Mutating an antibody Fv against Immunity protein 7

The target was Immunity protein 7, or the portion of it with this sequence: MFEYHGWITVRETAEDDDDDARLQEIVDGIAARIRELDSPYLLDLRWMNGEAFIHLGGFRNHHDPKIPAFFREVGQRAPGSYGLLHLWDDEDPGRENEFRVLRLVRGRVAEDTETLLSPCIPVLEDPFTPSA

The starting binder was an antibody Fv: VH: EVQLVQSGAEVKKPGASVKVSCKASGYTISWYFTHWVRQAPGQGLEWIGGIIPVAGRIVYRRKFQGRVTMTADTSTSTVYMELSSLRSEDTAVYYCARILPGSDDEVWGQGTLVTVSS VL: DVQVTQSPSSLSASVGDRVTITCRSSQSDEESKFYNPRSWYLHKPGKAPQLLIYEAKYRASGVPDRFSGSGSGTDFTLTISSLQPEDFATYYCMQEYDDILTFGQGTKVEIK

Binder residues are labelled VH or VL and numbered sequentially along each chain; unlabelled residues belong to the target. All structures and binding changes described here were computed, and none was measured.

The site spanned two helical stretches and a neighbouring strand. VH lay against Glu25, Ile26, Glu73, Gln76 and Arg77 on the helices. VL set aromatic rings near Pro65 and Val109 and paired acidic side chains with Arg72 and Arg108. This Fv began as the current lead.

The first variant put glutamate in place of VL Lys33 and threonine in place of VL Asp99. In complex with the target, it was predicted to be roughly affinity-neutral. The lysine's salt bridge to Asp92 disappeared, as did the aspartate's bonds to Arg72 and Gln76. The binder shifted, however, and new contacts, including a salt bridge from VH Asp105 to Arg33, may have compensated. Neither mutation was kept.

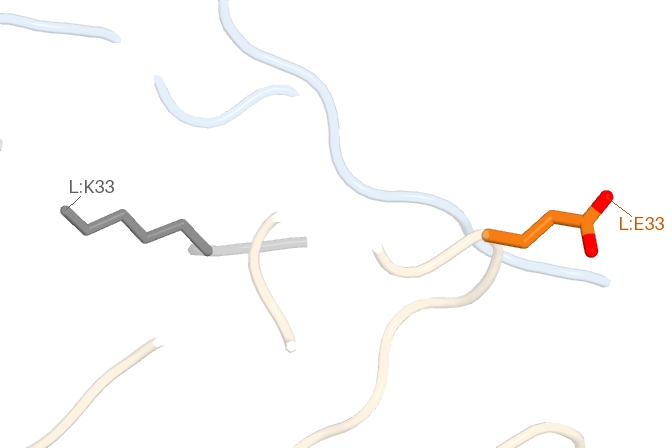
Glutamate (orange) in place of VL Lys33 (gray, overlaid on the new pose), with no target residue (otherwise blue) near enough to draw. In every panel, a dashed line is a polar contact in that particular model; the text goes by what most predictions agree on, which may be fewer bonds.

With tyrosine in place of VH Val54 and asparagine in place of VL Tyr58, the modelled grip was far looser than before. The valine had nestled against Glu25, Ile26 and Arg77, and the original tyrosine against Pro65. The variant could not be placed reliably on the target, so its contacts offered no explanation. The current lead stood.

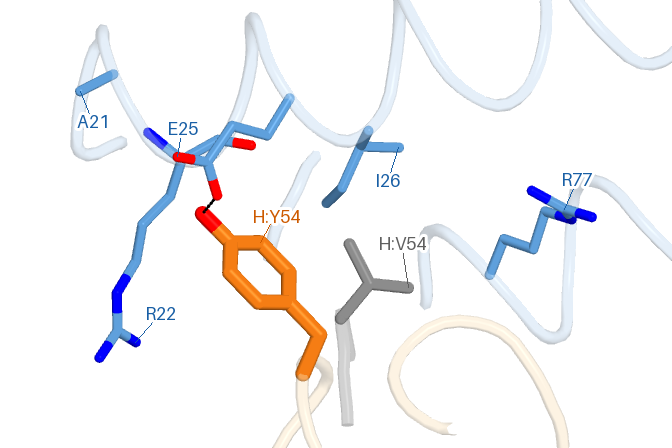
Tyrosine in place of VH Val54, with Arg22, Glu25, Ile26 and Arg77.

The variant with aspartate in place of VL Glu96 showed greatly improved predicted binding. Both acids formed a salt bridge with Arg72 from CDR-L3. Aspartate is one methylene shorter and may have held that pairing with less flexibility to lose, although the contacts alone did not explain so large a gain. This variant became the current lead.

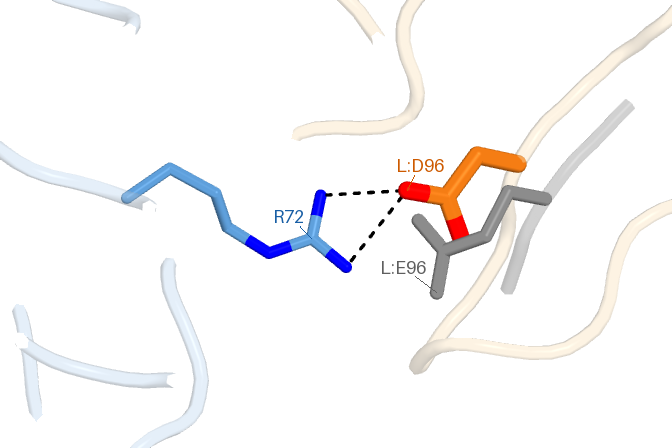
Aspartate in place of VL Glu96, with Arg72.

With proline in place of VL Tyr35, computed binding weakened sharply. This CDR-L1 tyrosine had rested on Arg72 and Val109 while its backbone hydrogen-bonded to that of Val109. Proline touched Val109, Ala110 and Glu111 but lost both the Arg72 contact and the hydrogen bond. Its lack of an aromatic ring and an amide hydrogen probably suited this spot poorly, and it was dropped.

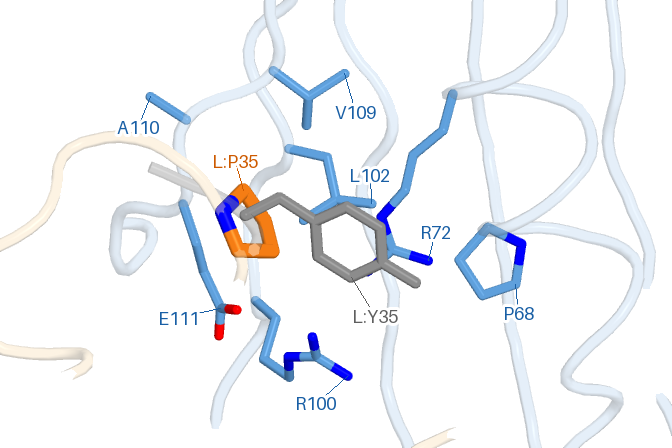
Proline in place of VL Tyr35, with Arg72, Val109, Ala110 and Glu111.

Valine in place of VH Ile29, together with tryptophan in place of VL Tyr97, gave a predicted gain in affinity. The tyrosine had only grazed Arg108, and neither new residue made lasting contact with the target. The contacts therefore did not explain the gain, and neither mutation could be credited alone. Both joined VL Asp96 in the current lead.

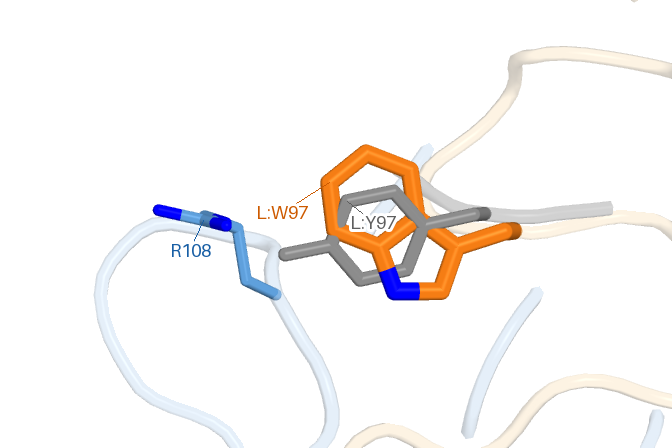
Tryptophan in place of VL Tyr97, with Arg108.

Threonine in place of VH Phe33 was an affinity-reducing mutation in the modelled complex. The CDR-H1 ring had lain against Gln76, whereas threonine hydrogen-bonded to Arg77, and nearby VH Trp31 rearranged its contacts. The new polar bond apparently did not repay the lost packing, so phenylalanine stayed.

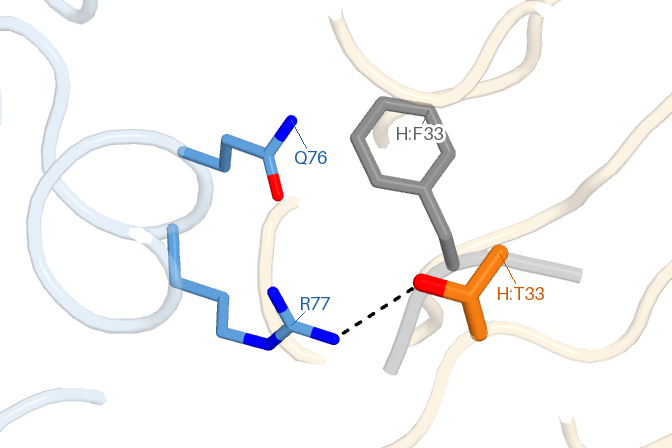
Threonine in place of VH Phe33, with Gln76 and Arg77.

Glutamine in place of VL Phe34 left the predicted grip about as tight as before. Phenylalanine had leaned on Arg108; glutamine instead met Ala110 and Glu111, hydrogen-bonding to the latter's backbone. Meanwhile VL Lys33 and VL Tyr35 lost their original backbone pairings with the strand. Gains and losses seemed to cancel, and the current lead was unchanged.

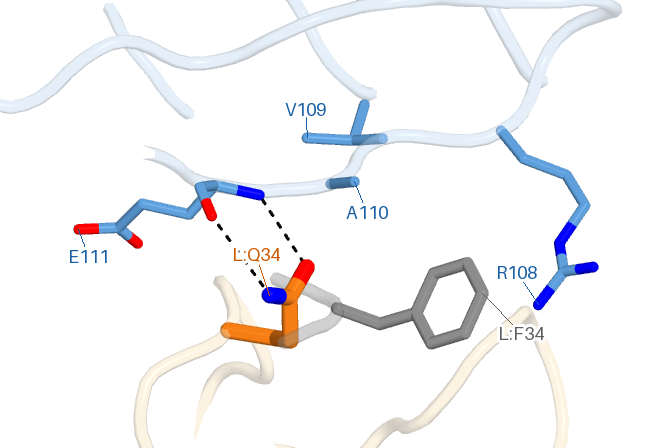
Glutamine in place of VL Phe34, with Arg108, Val109, Ala110 and Glu111.

The variant with tyrosine in place of VL Asp99 showed greatly reduced computed binding. A salt bridge to Arg72 and a hydrogen bond to Gln76 gave way to packing against both and a hydrogen bond to the Gly107 backbone. Threonine had been tolerated here, albeit with a second mutation in an earlier design, so the ring's bulk may have mattered as well as the lost charge. Aspartate was retained.

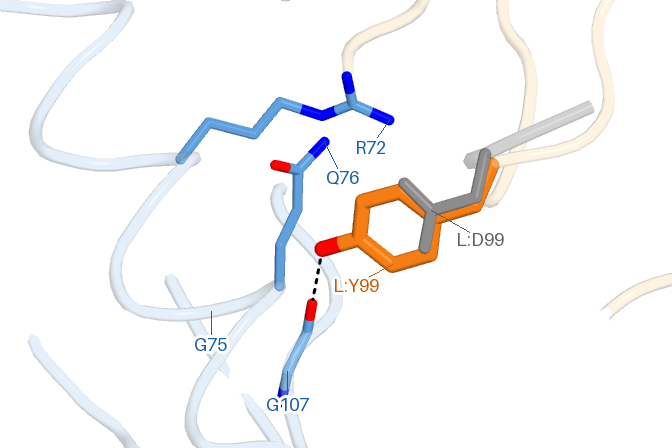
Tyrosine in place of VL Asp99, with Arg72, Gln76 and Gly107.

With methionine in place of VH Val54 and valine in place of VL Tyr58, predicted binding fell steeply. Methionine preserved a backbone hydrogen bond to Arg22 and contact with Arg77, but let go of Glu25 and Ile26. The small valine scarcely reached Pro65, where tyrosine had covered both His63 and Pro65. Either loss of packing could have been responsible, and the pair was discarded.

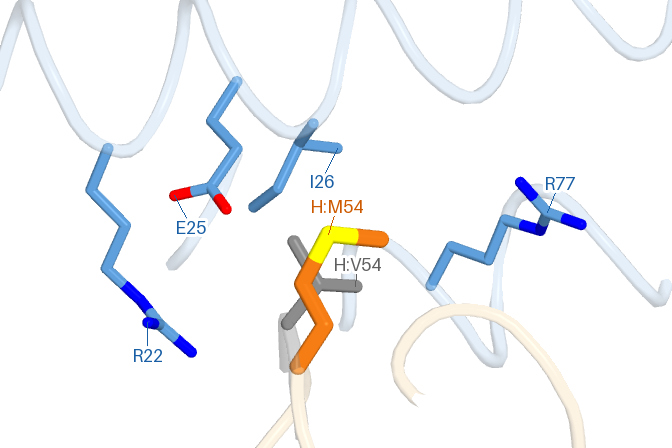
Methionine in place of VH Val54, with Arg22, Glu25, Ile26 and Arg77.

Asparagine in place of VH Phe33, combined with tyrosine in place of VH Leu100, brought a large loss in modelled affinity. Tyrosine lay against Glu73 as leucine had, while asparagine gave up Gln76 and only brushed Arg77. This echoed the earlier removal of that ring, though the larger CDR-H3 residue may also have contributed. Neither was carried forward.

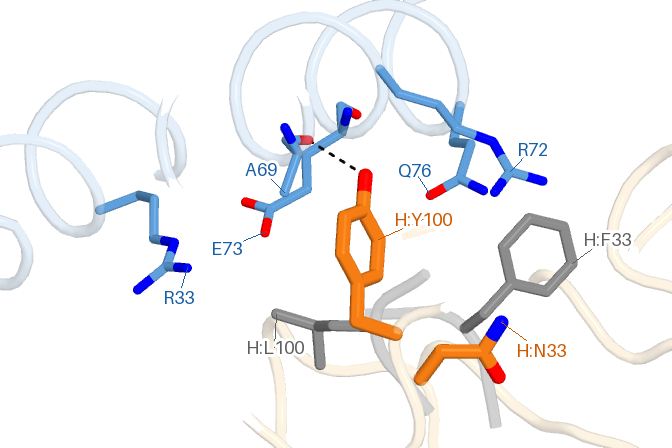
Asparagine in place of VH Phe33 and tyrosine in place of VH Leu100, with Arg33, Arg72, Glu73 and Gln76.

Glutamine in place of VH Val54 and asparagine in place of VL Tyr35 were together predicted to be strongly affinity-reducing. Glutamine made only glancing contact where valine had sat closely. Asparagine still hydrogen-bonded to the Val109 backbone but lacked the ring's contacts with Pro68 and Arg72. Polar amides seemed poor substitutes at one or both positions, and the current lead remained.

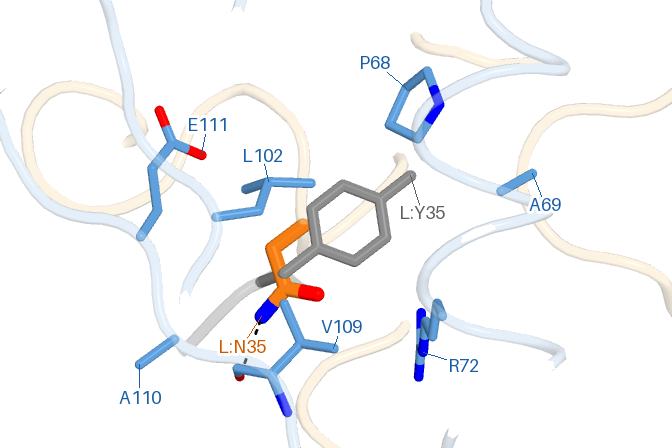
Asparagine in place of VL Tyr35, with Pro68, Arg72, Val109 and Glu111.

With lysine in place of VH Pro101, the computed grip was looser. Proline had touched Arg72 and Gln76; lysine kept only Gln76, and the salt bridge from VH Asp105 to Arg33 vanished. A flexible, positive side chain near Arg72 may have unsettled CDR-H3. Proline was kept.

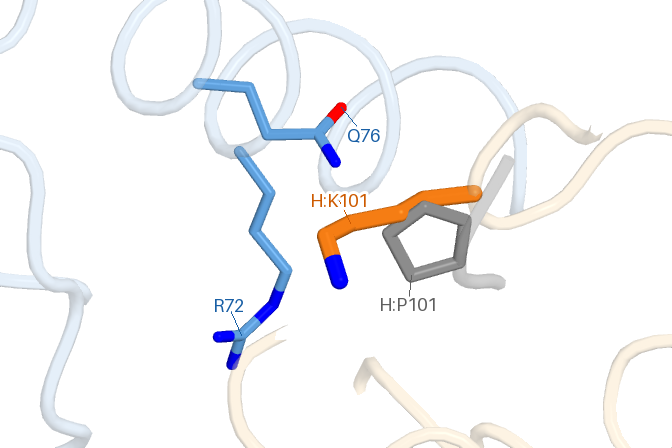
Lysine in place of VH Pro101, with Arg72 and Gln76.

The variant with leucine in place of VL Asp96 and asparagine in place of VL Asp98 showed reduced predicted binding. Leucine did not engage Arg72, and asparagine stayed against Arg108 without the salt bridge. Lost charge pairing was the likely cause, although the two effects could not be separated. Both aspartates stayed.

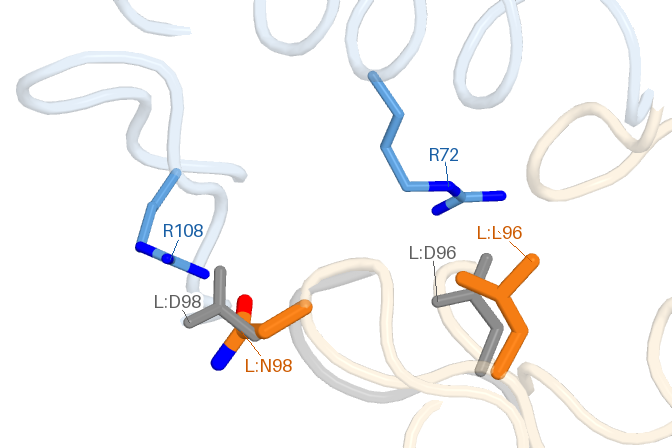
Leucine in place of VL Asp96 and asparagine in place of VL Asp98, with Arg72 and Arg108.

With lysine in place of VH Phe33 and tryptophan in place of VH Val54, modelled binding weakened greatly. No dependable structure emerged to show why. A positive charge near Arg77, or a bulky ring where valine had met Glu25 and Ile26, could have interfered. The variant was set aside.

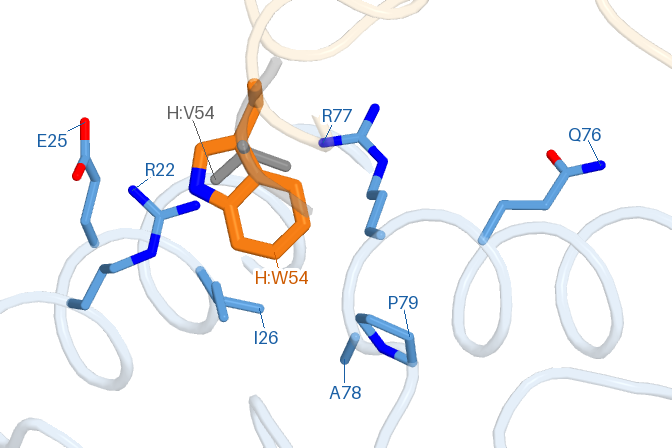
Tryptophan in place of VH Val54, with Arg22, Glu25, Ile26 and Arg77.

The best design overall, predicted to bind far better than the start, carried VH Val29, VL Asp96 and VL Trp97: VH: EVQLVQSGAEVKKPGASVKVSCKASGYTVSWYFTHWVRQAPGQGLEWIGGIIPVAGRIVYRRKFQGRVTMTADTSTSTVYMELSSLRSEDTAVYYCARILPGSDDEVWGQGTLVTVSS VL: DVQVTQSPSSLSASVGDRVTITCRSSQSDEESKFYNPRSWYLHKPGKAPQLLIYEAKYRASGVPDRFSGSGSGTDFTLTISSLQPEDFATYYCMQDWDDILTFGQGTKVEIK

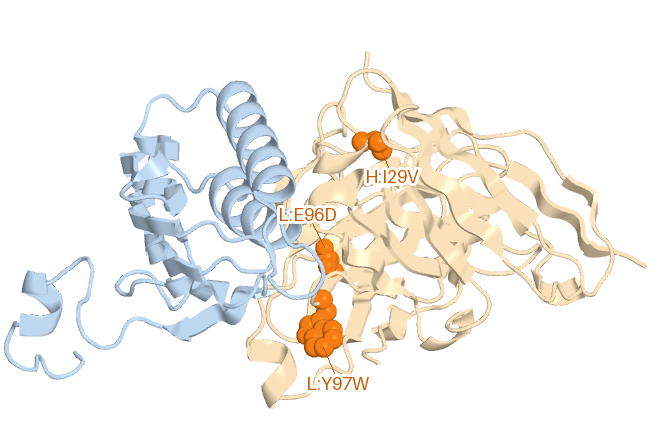
The final complex, with the target pale blue, the binder pale orange and the mutated side chains as orange spheres.

Against this target, the predictions favored an acidic CDR-L3, with aspartate rather than glutamate at VL 96 facing Arg72, supported by VL Asp99, and with VL Asp98 facing Arg108. They favored aromatic packing by VH Phe33 on Gln76 and by VL Tyr35 on Arg72 and Val109, along with a rigid VH Pro101. Compact VH Val54 and aromatic VL Tyr58 also appeared worth keeping, as did VH Val29 with VL Trp97, though all were tested only in paired mutations. VL 34 accepted either phenylalanine or glutamine. The predictions disfavored proline at VL 35, a bulky ring at VL 99, lysine at VH 101, and trading the ring at VH 33 for a small polar side chain.